# Editing a three-helix minibinder against a cupredoxin domain

The target is a cupredoxin domain-containing protein from Sphingomonadaceae: MKHIAYLAVAVALIAPSAAQNPARVEIVLANFKFTPSAISLKAGQPVTLHFVNQGSGGHDFTAPEFFKAATMDTATRAKLGKKGRIDLSAGDSADVTLTPKVGNYKVKCGHFLHAGFGMTGTIIVS

The starting design is a 67-residue minibinder: QITREDVMATGEEFRRLLKRYPADSPEVLDALQRFEDAMDELVRENPEMEPHARKVAAEVAELLASQ

Modelled complex:
Amino acid sequence: MKHIAYLAVAVALIAPSAAQNPARVEIVLANFKFTPSAISLKAGQPVTLHFVNQGSGGHDFTAPEFFKAATMDTATRAKLGKKGRIDLSAGDSADVTLTPKVGNYKVKCGHFLHAGFGMTGTIIVS
Amino acid sequence: QITREDVMATGEEFRRLLKRYPADSPEVLDALQRFEDAMDELVRENPEMEPHARKVAAEVAELLASQ
Repeated sequence: MKHIAYLAVAVALIAPSAAQNPARVEIVLANFKFTPSAISLKAGQPVTLHFVNQGSGGHDFTAPEFFKAATMDTATRAKLGKKGRIDLSAGDSADVTLTPKVGNYKVKCGHFLHAGFGMTGTIIVS
Repeated sequence: QITREDVMATGEEFRRLLKRYPADSPEVLDALQRFEDAMDELVRENPEMEPHARKVAAEVAELLASQ
């Protein structure tokens, strides 16, 4: 029995379950790094960013221009606030669902010295 | 062998003491020295870290200038 290849072709054109559940991109925060440090997204296509802090200390994902340009619901925007960052205590995780806008964006951790030690990244929306 | 985490711990202690004591206090100056020594050791063992150490030093200088 053919798994989903034929159904995906017929439905790719309608994208039923995938259209209701945006793609998920995992971003791990640990050891003064973002993994991956270069994130590729498609413009205009909804995505859920799944942040996981696997480190022993607090980290954040600071990308104010990326979040400002993106479209998201009012509740998500309110939780994000004006700082354009996601704060995570050790062991915490968070989901952010948004539709990104075309561009190249810088990311850093805003914790003291973390960016200086290389906790930086990029988001490329194309 | 020294790690980024080891160096960060000395940096966090420096910042913590700077919140409690004047920048020219023995407590802060000693913590700054230990932080700088740890950073120098990291760079000696990991020369590729020198650009990072320079950025960290600039961040510390800005912090001290704001006191």

The site centers on the target's Phe112, Leu113, Gly116 and Phe117, with Phe32 on a nearby loop. Phe112 and Leu113 are also loop residues, while Gly116 and Phe117 sit in a helix. All three of the binder's helices contact this greasy patch.

Every structure and binding change here is computed, and none is measured. Each mutant is built on, and compared with, the best design so far, which we call the working design.

## Glutamate 5 to threonine, valine 7 to leucine, histidine 52 to serine, valine 56 to isoleucine

In helix 1, Glu5 rests on the target's Phe32 and Val7 on its Phe117. In helix 3, His52 also meets Phe117, and Val56 touches Leu113, Gly116 and Phe117.

Set against the starting design, this mutant has far inferior predicted binding. It has no reliable bound pose to inspect, but reshaping three neighbors of Phe117 at once may spoil the ring's fit.

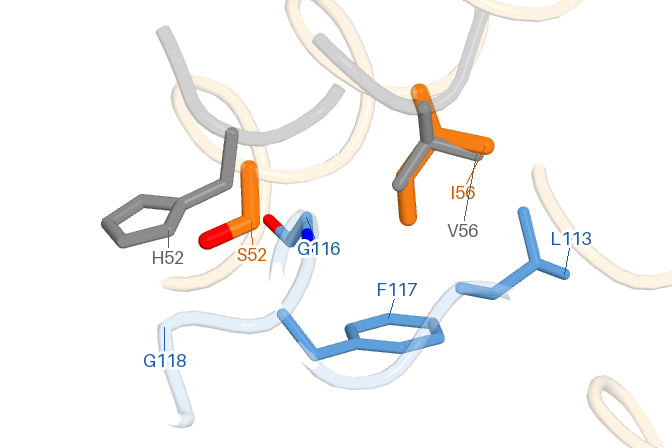
Valine 56 to isoleucine and histidine 52 to serine near the target's Leu113, Gly116 and Phe117, with old side chains gray, new ones orange and target residues blue. In every panel, a dashed line is a polar contact in that particular model; the discussion ignores those that don't recur across predictions.

## Arginine 4 to alanine, glycine 11 to asparagine, glutamate 12 to tyrosine, leucine 42 to isoleucine

Arg4 lies against the target's Phe117 and hydrogen-bonds to its backbone. Further along helix 1, Gly11 grazes Phe112 and Leu113, and Glu12 grazes Phe112 and His114. Leu42, in helix 2, just reaches Phe117.

After these edits, predicted affinity is much lower, and the binder's placement is uncertain. Alanine cannot replace arginine's reach or hydrogen bond, though any of the four edits could contribute.

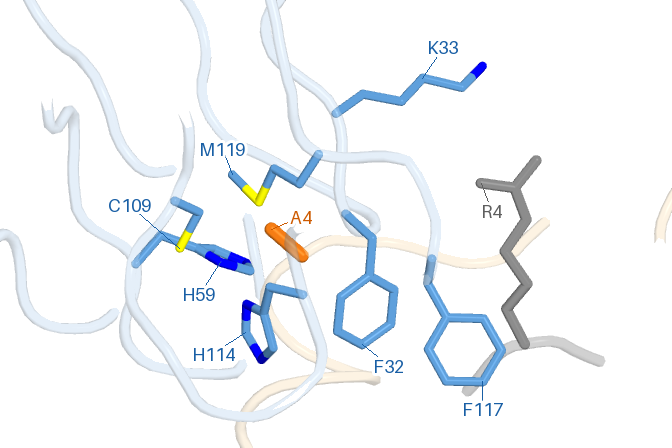
Arginine 4 to alanine, laid onto the earlier pose, near the target's Phe32, Lys33 and Phe117.

## Glutamate 5 to aspartate

Glu5 leans on the target's Phe32, and this edit keeps its charge while removing one carbon.

The change is predicted to reduce affinity, and no dependable pose emerges. Perhaps the starting design needs the longer side chain to reach Phe32. It remains the working design.

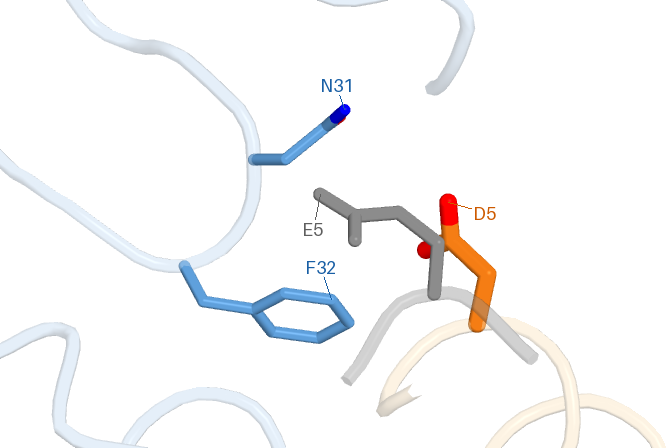
Glutamate 5 to aspartate beside the target's Asn31 and Phe32.

## Arginine 15 to histidine, valine 60 to lysine

Arg15, in helix 1, presses on the target's Phe112. Val60, in helix 3, only brushes Phe112 and Leu113.

Modelled engagement of the target intensifies, and this becomes the working design. His15 keeps the Phe112 contact, Lys60 skims that same ring, and the binder's Met8 gains a contact with His114. A compact ring may suit Phe112 better than a flexible arginine, but the two edits are not tested apart.

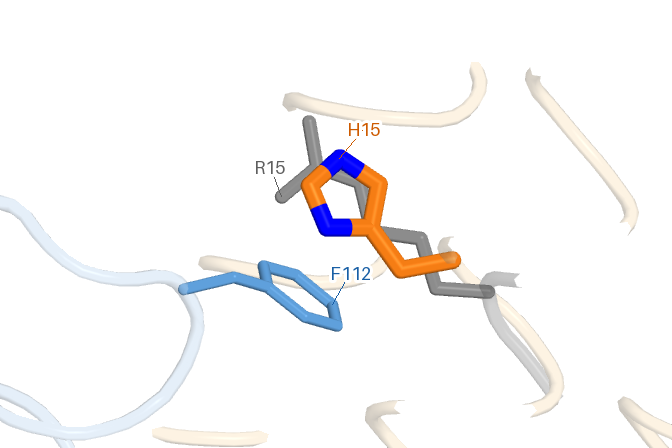
Arginine 15 to histidine beside the target's Phe112.

## Arginine 4 to lysine, phenylalanine 14 to tyrosine, phenylalanine 35 to leucine, lysine 55 to tyrosine

Arg4 sits against the target's Phe117, and Phe14 lightly touches Phe112. Phe35, in helix 2, covers Leu113, while Lys55, in helix 3, lies over Gly116.

Bearing these edits, the binder is expected to bind far less strongly, and it finds no convincing pose. Altering two phenylalanines could disturb both the helical bundle and the surface it presents.

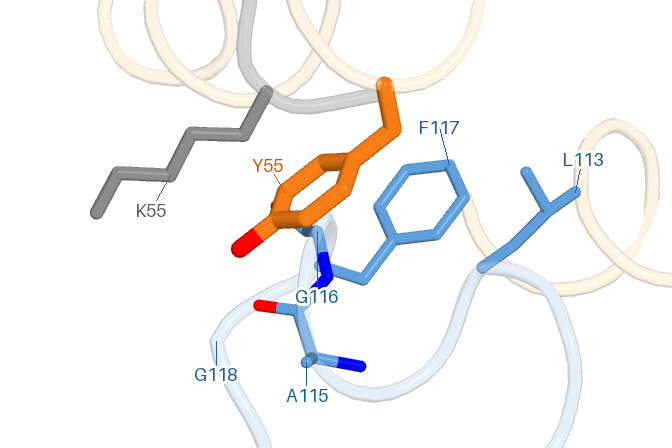
Lysine 55 to tyrosine, laid onto the earlier pose, near the target's Leu113, Gly116 and Phe117.

## Glycine 11 to alanine

Gly11 makes glancing contact with the target's Phe112 and Leu113.

Against the working design, predicted binding is far inferior. Ala11 touches the same pair just as lightly, and the binder's Arg4 gains a contact with Phe32. Alanine normally stabilizes a helix, and these contacts do not explain the drop.

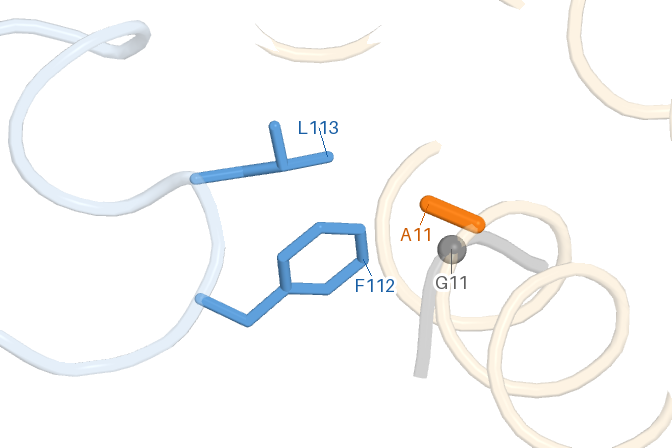
Glycine 11 to alanine near the target's Phe112 and Leu113.

## Glutamate 5 to isoleucine, lysine 55 to arginine, lysine 60 to arginine

Glu5 rests on the target's Phe32, Lys55 lies over Gly116, and Lys60 skims Phe112.

After the edits, computed affinity is about the same, so they are not kept. Ile5 only grazes Phe32, and Arg60 still skims Phe112. Arg55 gains a hydrogen bond to the Gly116 backbone while the binder's His52 loses one there, a trade that may cancel out.

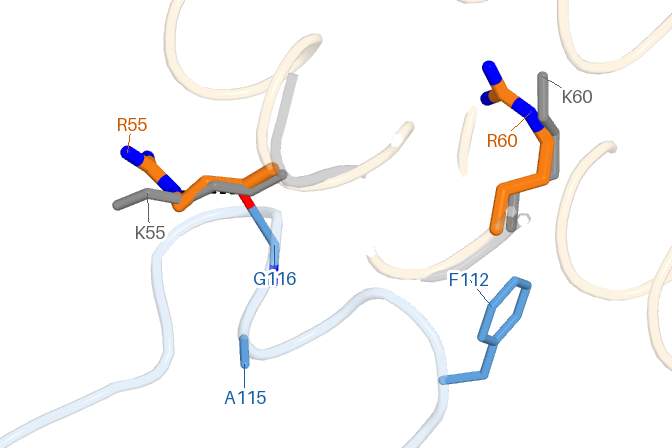
Lysine 55 to arginine and lysine 60 to arginine near the target's Phe112 and Gly116.

## Glutamate 5 to arginine, lysine 55 to asparagine, valine 56 to isoleucine, glutamate 59 to serine

Glu5 meets the target's Phe32, Lys55 meets Gly116, and Val56 spans Leu113, Gly116 and Phe117. Glu59, in helix 3, lies on Leu113 and hydrogen-bonds to the backbone at Leu113 and Gly116.

These edits are predicted to reduce affinity. Asn55 and Ile56 keep the old contacts, but Arg5 has no lasting partner and Ser59 only brushes Phe112 and Leu113. Losing glutamate's backbone bonds is a plausible cause.

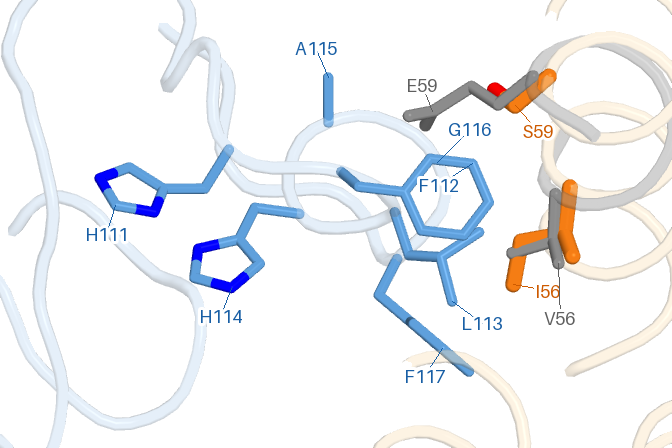
Valine 56 to isoleucine and glutamate 59 to serine near the target's Phe112, Leu113, Gly116 and Phe117.

## Arginine 4 to phenylalanine, lysine 55 to asparagine, glutamate 59 to tyrosine

Arg4 contacts the target's Phe117 and Lys55 its Gly116, while Glu59 bonds to the backbone at Leu113 and Gly116.

Predicted engagement wanes sharply, leaving no trustworthy pose. A bulky tyrosine probably cannot reproduce glutamate's bonds, although the other edits may share the blame.

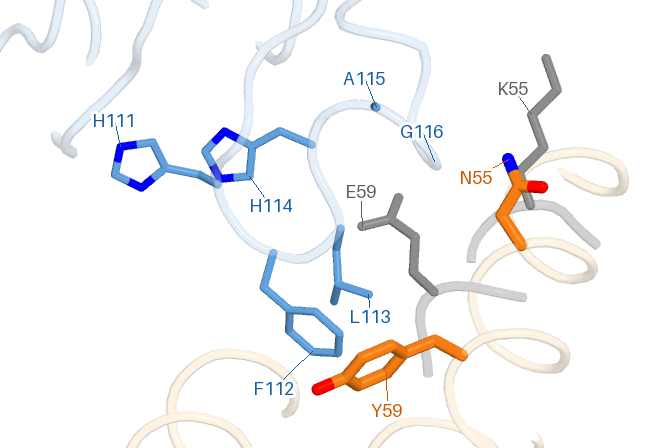
Glutamate 59 to tyrosine and lysine 55 to asparagine, laid onto the earlier pose, near the target's Leu113 and Gly116.

## Glutamate 5 to aspartate, phenylalanine 14 to leucine, phenylalanine 35 to arginine, histidine 52 to phenylalanine

Glu5 touches the target's Phe32, Phe14 grazes Phe112, and Phe35 covers Leu113. His52 rests on Phe117 and hydrogen-bonds to the Gly116 backbone.

With these edits, the binder is expected to bind much less strongly, and its position is unresolved. Arg35 would put a charge against a greasy leucine, and Phe52 cannot make histidine's hydrogen bond. Either could be costly.

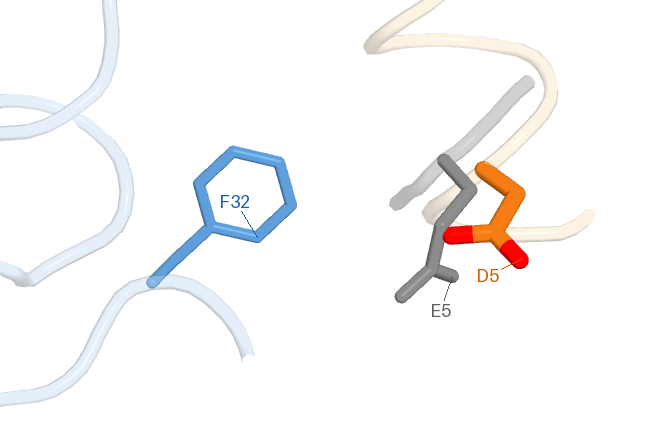
Glutamate 5 to aspartate, laid onto the earlier pose, beside the target's Phe32.

## Glutamate 5 to aspartate

Glu5 still leans on the target's Phe32, now in a working design that carries His15 and Lys60.

This mutant's predicted binding is superior, and it becomes the working design. Asp5 only grazes Phe32, the binder's Arg4 now settles against that ring, and Met8 loses its His114 contact. The shorter side chain may leave room for Arg4. Since the same edit hurt the starting design, its value evidently depends on the rest of the binder.

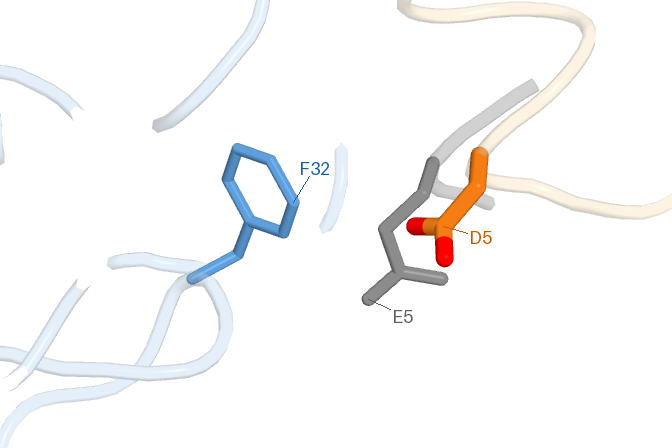
Glutamate 5 to aspartate beside the target's Phe32.

## Aspartate 5 to phenylalanine, phenylalanine 35 to isoleucine

Asp5 lightly touches the target's Phe32, and Phe35 now covers both Phe112 and Leu113.

After this pair, modelled affinity is much lower. Phe5 lies against Phe32 and Ile35 keeps both partners, but the surroundings rearrange. The binder's Arg4 leaves Phe32, Met8 leaves Leu113, and His15 moves from Phe112 to His111. Glu12 gains a hydrogen bond to the target's His114, and the binder's Leu32 meets Phe112. The new contacts apparently do not make up for the old fit.

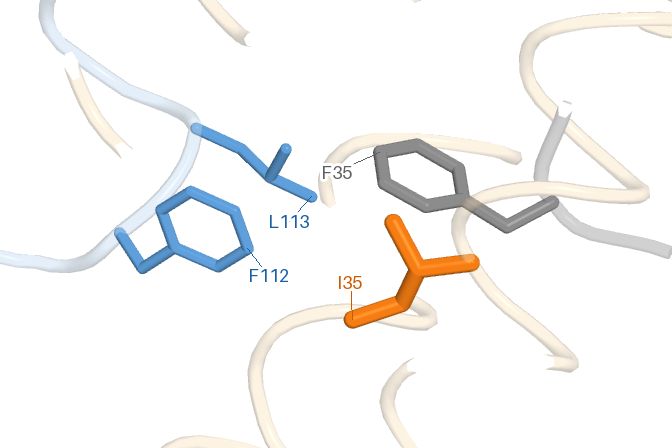
Phenylalanine 35 to isoleucine near the target's Phe112 and Leu113.

## Arginine 4 to lysine, glycine 11 to alanine, glutamate 36 to arginine, lysine 60 to valine

Arg4 bridges the target's Phe32 and Phe117. Gly11 brushes Phe112 and Leu113, Lys60 skims Phe112, and Glu36, in helix 2, has no steady partner on the target.

Together, the edits are predicted to enhance affinity, and all four enter the working design. Lys4 keeps both rings, despite sitting near the target's like-charged Lys33. The restored Val60 packs against Leu113, Ala11 stays in light contact, and Arg36 makes no lasting contact. The binder's Asp5 gains a hydrogen bond to the target's Ser56, while Phe35 loses Phe112, and Leu42 and Met49 lose Phe117.

The valine packing and the new bond may help, but no edit can take sole credit. Ala11, harmful alone earlier, is at least tolerated here.

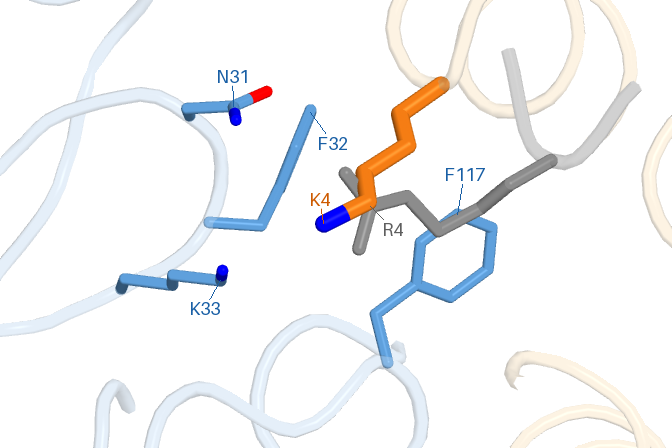
Arginine 4 to lysine near the target's Phe32, Lys33 and Phe117.

## Aspartate 6 to glutamate, asparagine 46 to glutamine, valine 56 to threonine

Neither Asp6, in helix 1, nor Asn46, in a loop, steadily touches the target. Val56 sits against its Leu113, Gly116 and Phe117.

Computed engagement intensifies, making this the working design. Thr56 keeps all three contacts, Glu6 and Gln46 stay off the interface, and the binder's Leu42 and Met49 return to Phe117. Threonine preserves valine's branched shape and may suit the nearby polar backbone, though the other two edits could act indirectly.

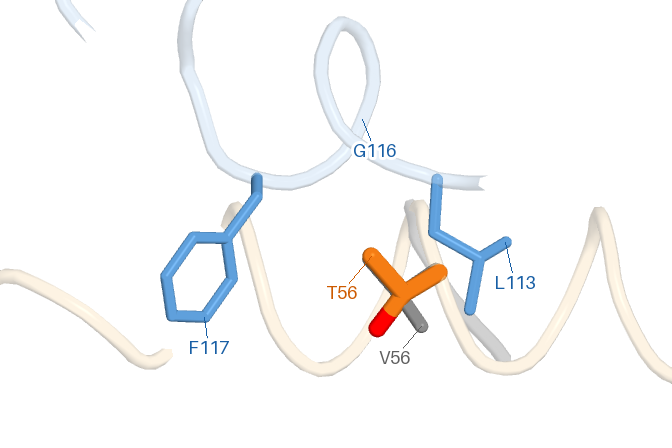
Valine 56 to threonine against the target's Leu113, Gly116 and Phe117.

## Histidine 15 to asparagine, methionine 39 to arginine, lysine 55 to leucine

His15 rests on the target's Phe112, Met39 reaches from helix 2 to Phe117, and Lys55 lies over Gly116.

Carrying these edits, the binder is predicted to bind far less strongly, with no credible pose. Placing a charge in the greasy pocket around Phe117 is one likely cause, and removing the ring beside Phe112 is another.

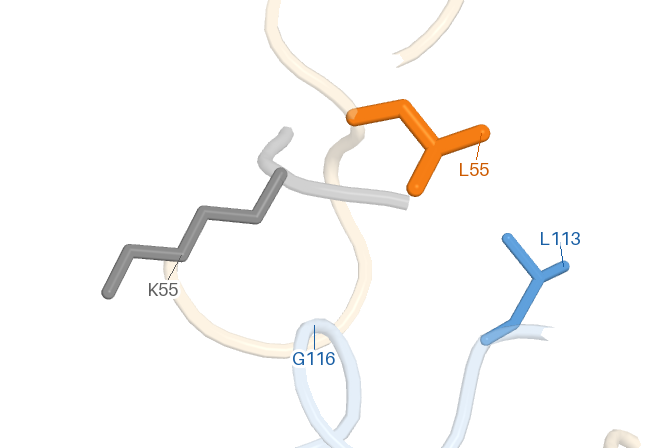
Lysine 55 to leucine, laid onto the earlier pose, near the target's Leu113 and Gly116.

## Lysine 4 to leucine, threonine 56 to serine, leucine 63 to isoleucine

Lys4 touches the target's Phe32 and Phe117, close to Lys33. Thr56 spans Leu113, Gly116 and Phe117, and Leu63, in helix 3, presses on Phe112.

Set against the working design, predicted binding is far inferior. Leu4 keeps both rings and removes the like-charge pairing, but Ser56 holds only Leu113, and Ile63 merely grazes Phe112. The binder's Ala11 gains packing on Phe112, while Val7 and Leu42 lose Phe117, and His52 loses Gly118. The smaller serine may loosen the pocket around Phe117.

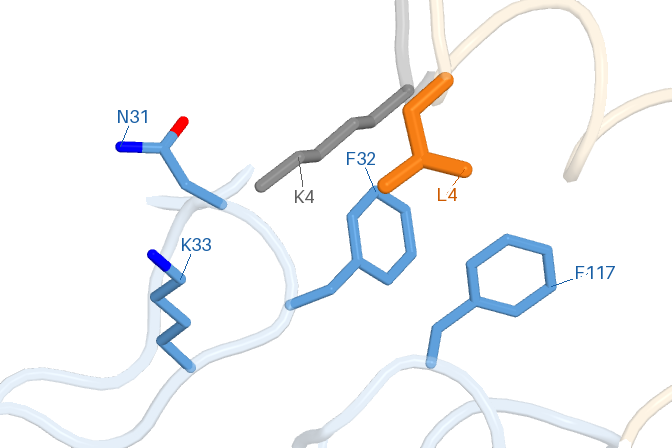
Lysine 4 to leucine near the target's Phe32, Lys33 and Phe117.

## What this target wants

The best design overall is the mutant that introduced Thr56: QITKDEVMATAEEFHRLLKRYPADSPEVLDALQRFRDAMDELVREQPEMEPHARKTAAEVAELLASQ

It differs from the start at Lys4, Asp5, Glu6, Ala11, His15, Arg36, Gln46 and Thr56. Its predicted binding is far better, and its interface is modelled with confidence.

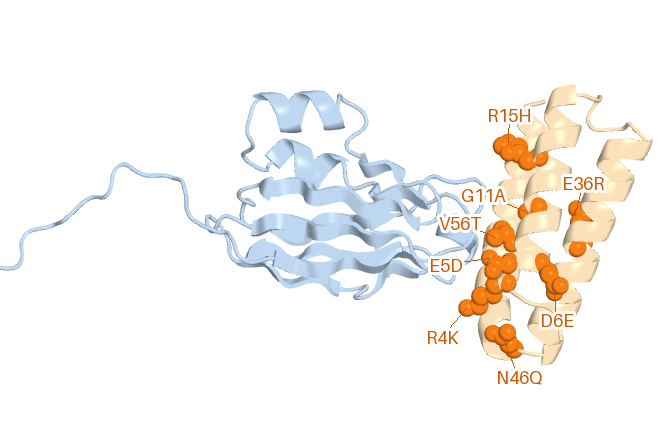
The whole final complex, with the target pale blue, the binder pale orange, and side chains that differ from the start as orange spheres.

The predictions favor a snug, mostly nonpolar pocket for the target's Phe117, lined by the binder's Val7, Met8, Met39, Leu42, Met49 and His52. Position 56 does best with a small branched side chain, threonine or valine. The target's Leu113 is covered by Met8, Phe35 and Val60, and its Phe112 by the rings of Phe14 and His15 together with Leu63.

At the rim, the models favor His52 and Glu59 for hydrogen bonds to the target's Gly116 backbone, with lysine or arginine at 55 lying over it. A long basic residue at 4 bridges Phe32 and Phe117, and in this setting a short acid at 5 bonds to the target's Ser56.

The predictions argue against charges at 35 or 39, shrinking 56, and replacing Phe35 or Glu59, though all of those lessons come from combined edits. Even tiny changes at 5 and 11 fare differently in different company, so each is best judged in the design that will carry it.